Student: What is the target?

Tutor: A DNA-binding transcriptional regulator of the Lrp family from Phyllobacterium, possibly just one domain of it.

Student: We have these sequences.

Target: MKPVFLQLQCAPGKTYEVAKTLFEREIVSELYSTSGEFDLLAKIYIPEDQDIGKFININVLDIAGIARSLTTLTFTAF

Starting nanobody: QVQLQESGGGLVQAGGSLRLSCAASGSVSSRGIITWYRQAPGKQREWVATMYANGVTYYASSVEGRFTLSRDNAKNTVYLQMNSLKPEDTAVYYCNLLRFGHEYWGQGTQVTVSS

Predicted starting complex, target first:
């Protein structure tokens, strides 16, 4: 499976709560707090032949406290 | 040292059932992302099903409704129940584990479905 990277902007004061929920769901392989416009960076492995947008919507974006998300697909690992 | 071991393959008539097992050994936990792949002779390896550590499951459209994943944490084992088998399901089935950035593969188990 190839990874997908997801950047999350969280509502003010909600970053820890969002991160805790993602961690407890055990759907991310790596999760970091970040500086800049986004608050969290997640590495997610999505099942092959699944709709990436639908998977993220169901497993991530229903979490209260997420304001925005940006999905980055990967093609080649060096 | 083998860290994943598949078992439960064999010969079965069309319409029959098999249950495959993927057992993790040593200090390796089956808590992670478990994926089954299959490969028929002369074909590319095909994704079959995935179970996430929290127990959520996804299936390829070709097997959805016929195959079911389950986990026994006490035995450190994941099962693939295969029902209503078709000749098209004939392949070597491989178990894969992704955990904390590490990837582990089993050796594969042959499933043969006769008509």
């Amino acid at each position: 499976m190839k990874p997908v990277f997801l950047q999350l902007q969280c509502a003010p004061g909600k970053t820890y709560e969002v991160a805790k929920t993602l961690f407890e769901r055990e759907i991310v392989s790596e999760l970091y707090s970040t500086s800049g416009e986004f608050d969290l960076l997640a590495k997610i492995y999505i099942p092959e032949d699944q709709d990436i947008g639908k998977f993220i919507n169901i497993n991530v974006l229903d979490i209260a406290g997420i304001a925005r998300s940006l999905t980055t697909l990967t093609f080649t690992a060096f | 040292q083998v860290q994943l071991q598949e078992s439960g393959g064999g010969l079965v008539q069309a319409g029959g059932s098999l249950r495959l097992s993927c057992a993790a050994s040593g200090s390796v936990s089956s808590r992670g992302i478990i994926t089954w792949y299959r490969q028929a002779p002369g074909k590319q390896r095909e994704w079959v099903a995935t179970m996430y550590a929290n127990g959520v499951t996804y299936y390829a459209s070709s097997v959805e409704g016929r195959f079911t994943l389950s986990r026994d944490n006490a035995k450190n084992t994941v099962y693939l129940q295969m029902n209503s088998l078709k000749p098209e399901d004939t392949a070597v089935y491989y178990c894969n584990l992704l955990r904390f950035g590490h990837e582990y593969w089993g050796q594969g188990t042959q499933v043969t479905v006769s008509s």

Where is the site?

Tutor: It takes in the target's M1, the stretches R25 to E30 and Y45 to Q50, and the helix residues F55 and N59. Numbering is sequential along each chain, without an antibody scheme. All structures and outcomes here are model predictions, untested by experiment.

Student: The first step is I33L/Y52T, in CDR1 and CDR2. Is it predicted to bind more tightly than the start?

Tutor: No, less tightly. Leucine rearranges a hydrophobic side chain and threonine replaces an aromatic ring, but neither design has a reliable pose, so contacts can't explain the drop. We keep the start.

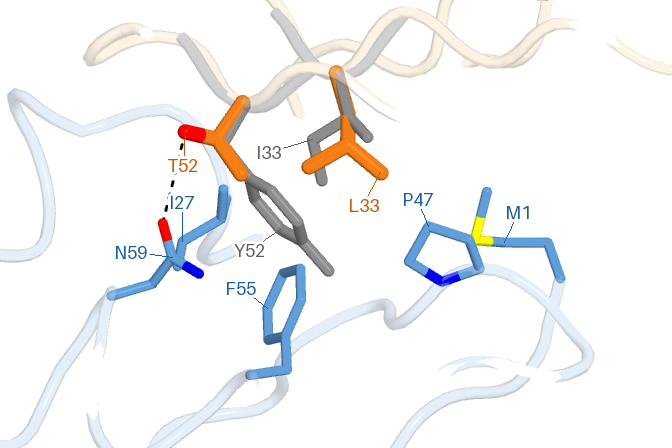
I33L/Y52T near target M1, I27 and F55, with the old binder laid onto the new pose, old side chains gray, new ones orange and target residues blue. Each close-up shows one of several predicted models, with close polar atoms joined by dashes; some don't hold up in repeat predictions, and the text doesn't count them.

Student: Would Y52L/A53P, both in CDR2, be worth keeping?

Tutor: No, predicted binding declines. Again there is no dependable pose to interpret. Both pairs remove the binder's Y52, which hints that its ring matters. The start remains the working design.

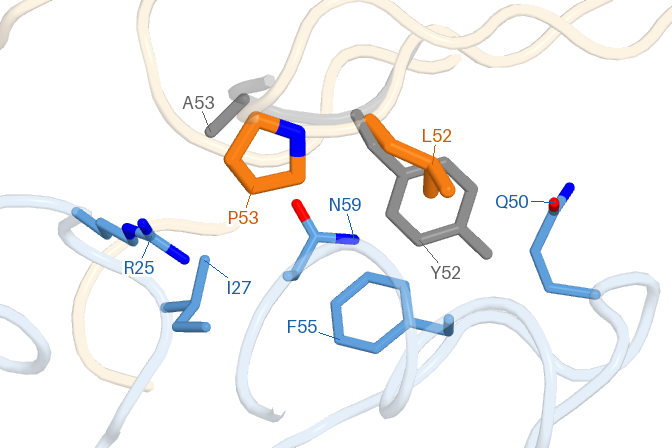
Y52L/A53P near target R25, I27 and F55, with the old binder laid onto the new pose.

Student: Would T50S/A53P, also in CDR2, change binding?

Tutor: Yes, it is predicted to be stronger, and a credible pose appears. The binder's P53 rests against target E26, while its S50 grazes target M1. Proline may stiffen the loop and serine may free some room, but we can't divide the credit. Both enter the working design.

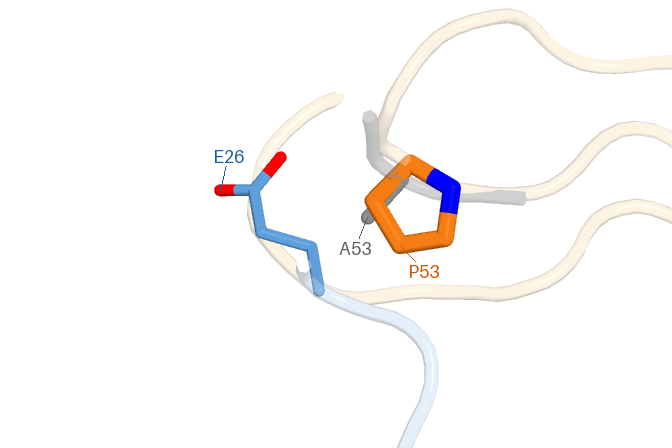
A53P beside target E26.

Student: Would S50K compromise the hold on the target?

Tutor: Yes, severely, by prediction. Serine only brushes target M1, yet with lysine the model can't place the binder reliably. A long, charged chain probably doesn't fit there. Serine stays.

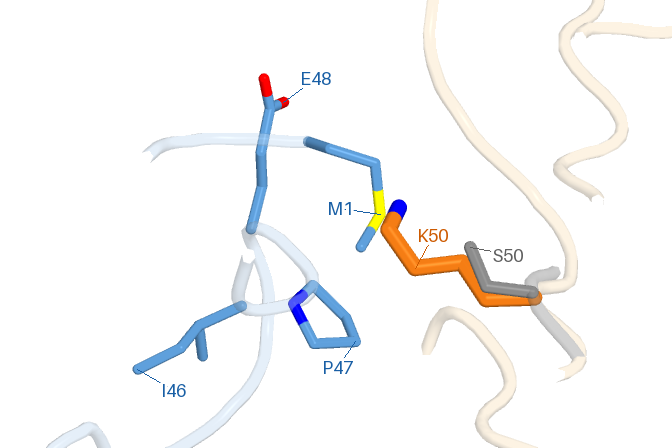
S50K near target M1, I46, P47 and E48, with the variant laid onto the earlier pose.

Student: Does R31F, in CDR1, bind more tightly than the working design?

Tutor: No, about as tightly in the model. Arginine lies against target F23, whereas phenylalanine finds no lasting partner. Meanwhile the binder's S50 settles against target M1, and its N54 gains a backbone hydrogen bond with target E26, perhaps compensating. We keep arginine.

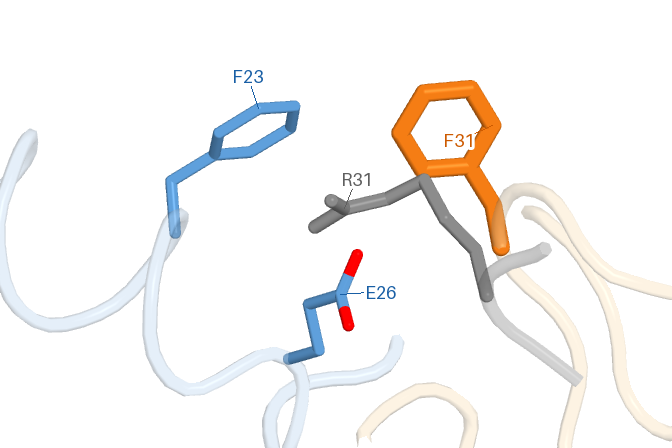
R31F with target F23 and E26.

Student: Would Y52W/L98D be worth adopting?

Tutor: No, predicted binding falls sharply and the pose becomes uncertain. The binder's Y52 nestles among target M1, I27, P47 and F55 and hydrogen-bonds to the backbone of target Y45. Its L98, in CDR3, leans on target M1 and Y45. Tryptophan is bulkier and lacks the hydroxyl, while aspartate puts charge against a greasy surface. Either could be responsible, and both are dropped.

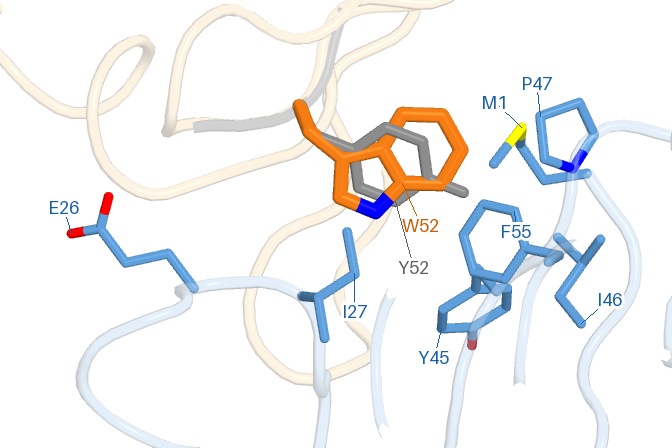
Y52W near target I27, Y45, P47 and F55, with the variant laid onto the earlier pose.

Student: Would Y52W/P53R bind any differently from the working design?

Tutor: Yes, far more weakly, the model predicts, again without a trustworthy pose. Arginine might seem suited to target E26, but it costs the proline's packing there and its constraint on the loop. Tryptophan is a suspect in both pairs, though never tried alone. Neither swap stays.

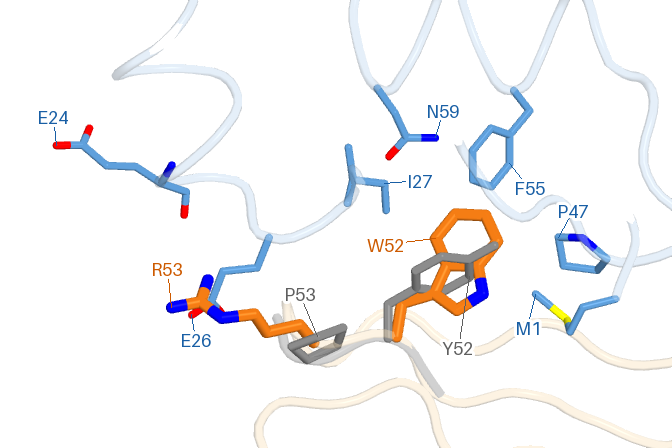
Y52W/P53R near target E26, I27 and F55, with the variant laid onto the earlier pose.

Student: Is V56Q, in CDR2, likely to loosen the hold?

Tutor: Unlikely; the predicted hold tightens. Valine has no consistent contact, while glutamine hydrogen-bonds to target N59. Its longer, amide-tipped chain seems to reach a polar partner that valine can't use. Q56 joins the working design.

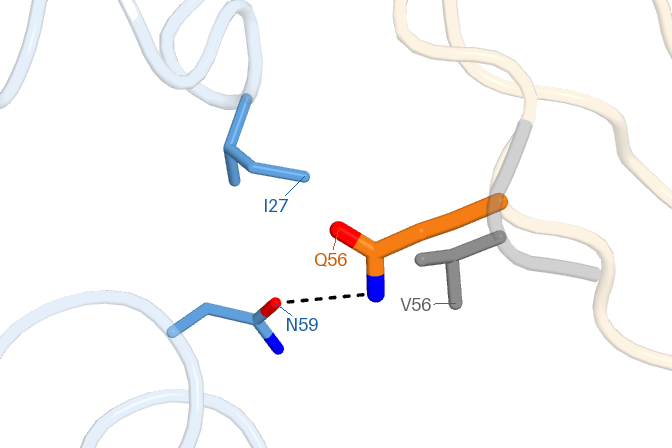
V56Q with target I27 and N59.

Student: Does R31V/Q56N bind more tightly?

Tutor: No, less tightly in the prediction. In the working design, the binder's R31 lies on target F23 and forms a salt bridge with target E26; valine does neither. Asparagine, a carbon shorter than glutamine, only skims target N59. The binder's Y52 also loses its packing on target I27. Any of these losses could contribute, and we keep neither swap.

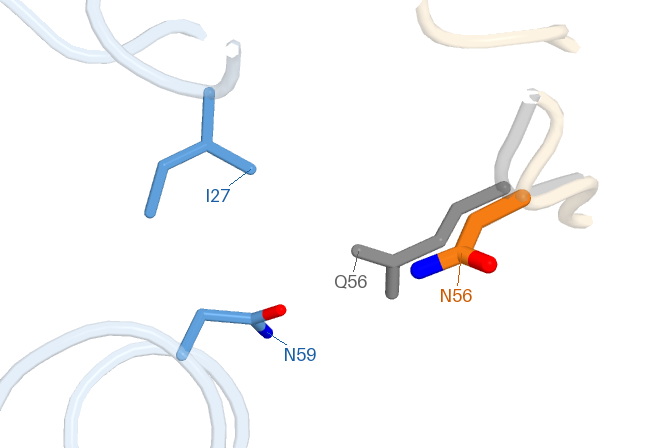
Q56N with target I27 and N59.

Student: Would P53L/N54D, in CDR2, be worth keeping?

Tutor: No, modelled binding drops steeply, with no convincing pose. The swaps remove the proline resting on target E26 and the asparagine that hydrogen-bonds to the backbone of target R25. This step can't separate their effects. The working design stands.

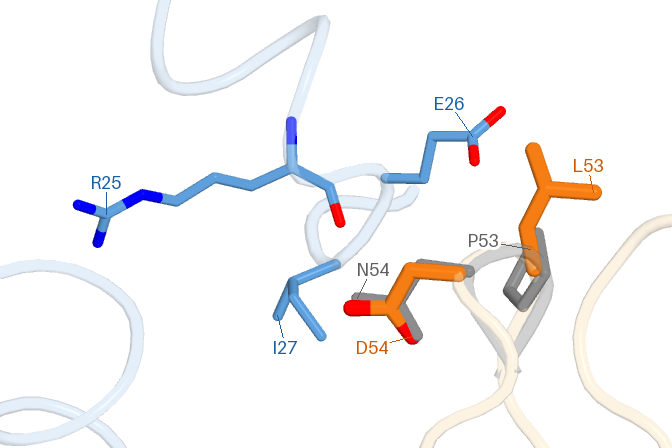
P53L/N54D near target R25, E26 and I27, with the variant laid onto the earlier pose.

Student: Would Q56I make a difference?

Tutor: Yes, weaker binding is predicted. The hydrogen bond to target N59 goes, and isoleucine, like valine, makes no regular contact. The position appears to need both reach and polarity, so glutamine stays.

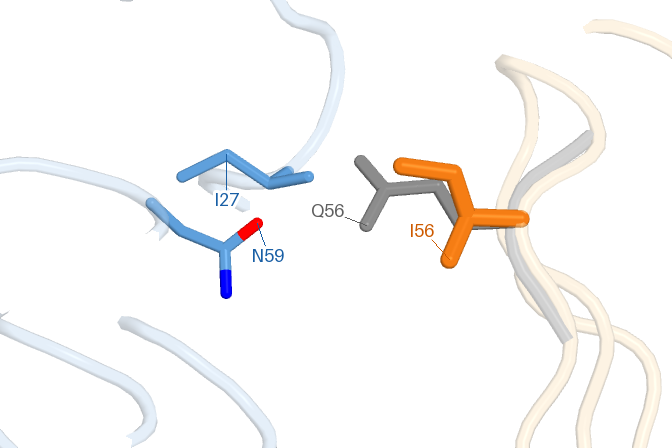
Q56I with target I27 and N59.

Student: Would L98I/G101S, in CDR3, compromise the hold?

Tutor: Unlikely; it is expected to tighten. Isoleucine keeps leucine's packing on target Y45 but gives up target M1. Glycine only brushes target E30 and K43, whereas serine hydrogen-bonds to both. Those bonds are a plausible reason, though neither swap is tested alone. We carry both forward.

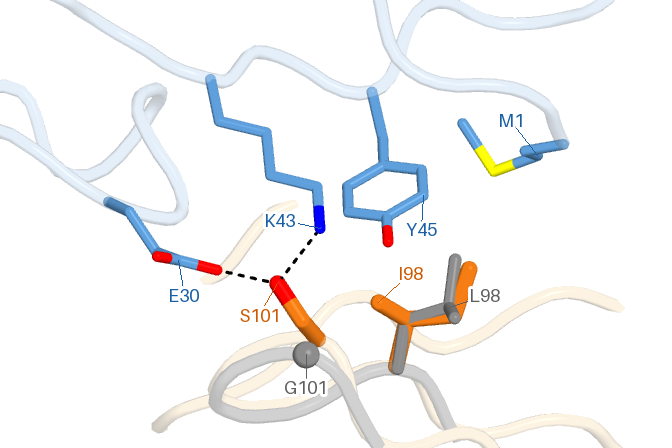
L98I/G101S with target M1, E30, K43 and Y45.

Student: Does N54D on its own bind more tightly?

Tutor: No, much less tightly by prediction, and the pose is no longer reliable. Asparagine can donate a hydrogen bond to the backbone of target R25. Aspartate can't, and its charge may be repelled by target E26 nearby. This swap alone could account for the P53L/N54D result. N54 stays.

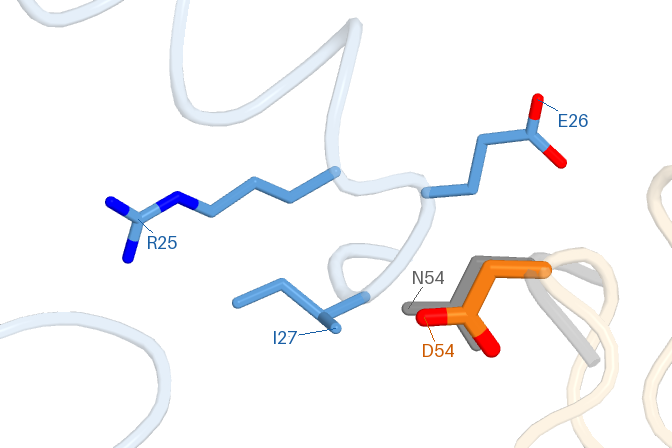
N54D near target R25, E26 and I27.

Student: Is F100L, in CDR3, worth adopting?

Tutor: Not especially; computed binding barely changes. Phenylalanine just grazes target S29, and leucine has no persistent contact, so the ring seems to contribute little. We leave F100 in place.

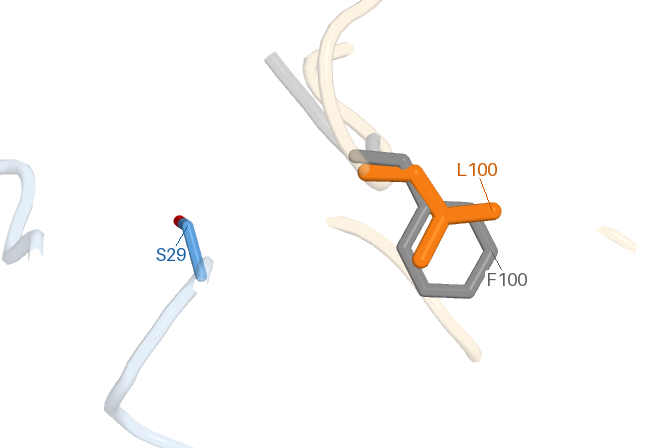
F100L beside target S29.

Student: Would I33L by itself alter binding?

Tutor: Yes, the model favors it as stronger. Isoleucine touches target M1 and Y45, leucine only Y45, and the binder's S101 loses its hydrogen bond to target E30. The contacts don't explain the gain. L33 enters the working design, a reminder that a swap from an unsuccessful pair can help in another setting.

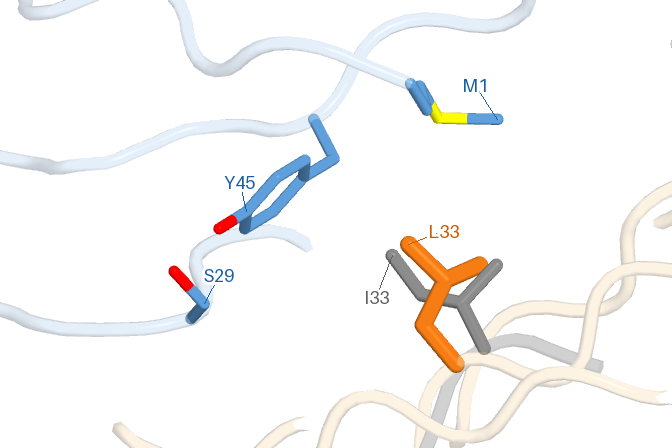
I33L with target M1, S29 and Y45.

Student: Would S30R, in CDR1, weaken the hold?

Tutor: Yes, the prediction is that it would. Serine has no stable contact, and arginine forms a salt bridge with target E26. But the binder's R31 loses its own bridge to that glutamate, so the arginines may be competing. The binder's S101 regains its bond to target E30, yet the net result is worse. S30 stays.

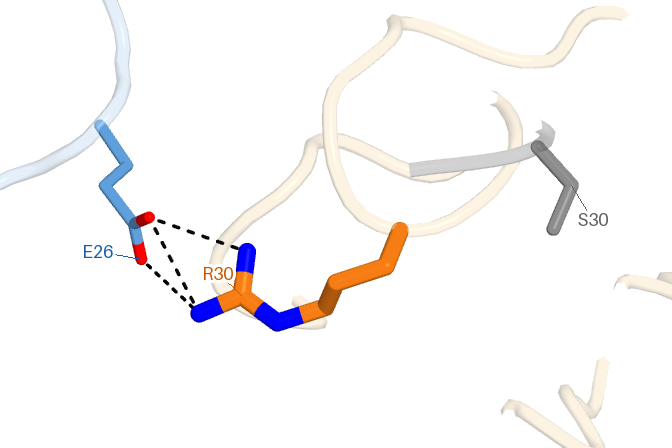
S30R beside target E26, with the old binder laid onto the new pose.

Student: With L33 in place, does N54D bind more tightly?

Tutor: No, it is again predicted to bind far less tightly, with no dependable pose. Losing the bond to the backbone of target R25 seems just as costly here. We retain asparagine.

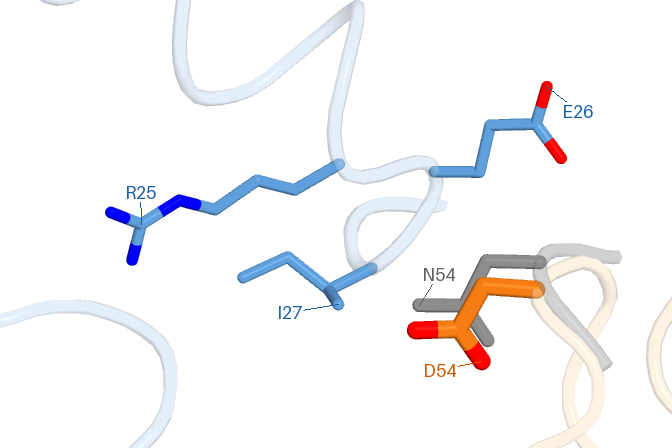
N54D with target R25, E26 and I27.

Student: Would H102D, in CDR3, be worth keeping?

Tutor: Not especially; predicted binding is much the same. Neither side chain keeps contact with the target, which probably explains why an acid is tolerated here. Histidine stays.

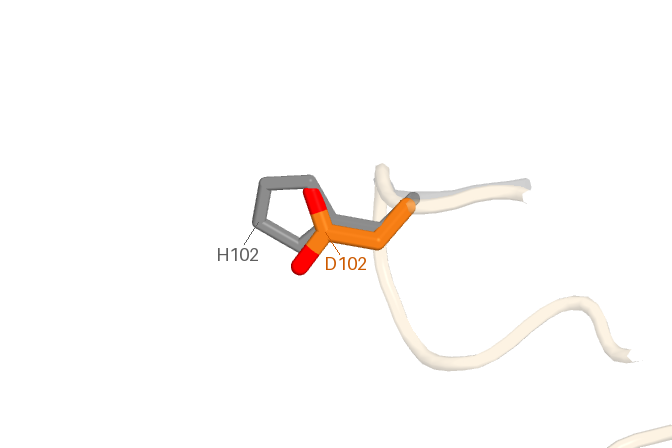
H102D, with no target residue close enough to be drawn.

Student: Which design is best overall?

Tutor: The one carrying I33L/T50S/A53P/V56Q/L98I/G101S. It is predicted to bind far better than the start, with moderate confidence in the interface.

Final nanobody: QVQLQESGGGLVQAGGSLRLSCAASGSVSSRGLITWYRQAPGKQREWVASMYPNGQTYYASSVEGRFTLSRDNAKNTVYLQMNSLKPEDTAVYYCNLIRFSHEYWGQGTQVTVSS

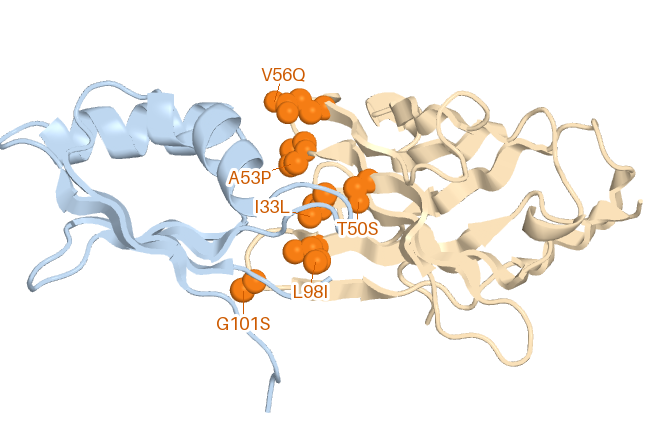
The whole final complex, with the target pale blue, the binder pale orange and side chains that differ from the start as orange spheres.

Student: So what does this target want from a binder?

Tutor: The predictions favor an interface centered on CDR2. Tyrosine at binder position 52 packs against target I27, P47 and F55 and bonds to the backbone of target Y45. Around it, they favor a small residue at 50, proline at 53 against target E26, a neutral amide at 54 for the backbone of target R25, and glutamine at 56 to reach target N59.

Hydrophobic side chains at binder positions 33 and 98 cover target Y45. The binder's R31 pairs with target E26, although phenylalanine does about as well in an earlier design. The binder's S101 arrives with a gain, but its bonds aren't a steady feature of the final interface.

Other contacts come from positions never varied. The binder's T35 and framework Y37 meet target M1, its framework W47 lies across target P47, E48 and D49, and its Y58 rests on target P47, Q50 and F55.

The predictions argue against aspartate at binder position 54, lysine at 50, a hydrophobic residue at 56 and an extra arginine at 30. Replacing the binder's Y52 or P53, or putting a charge at 98, also looks risky, though that evidence comes only from paired swaps.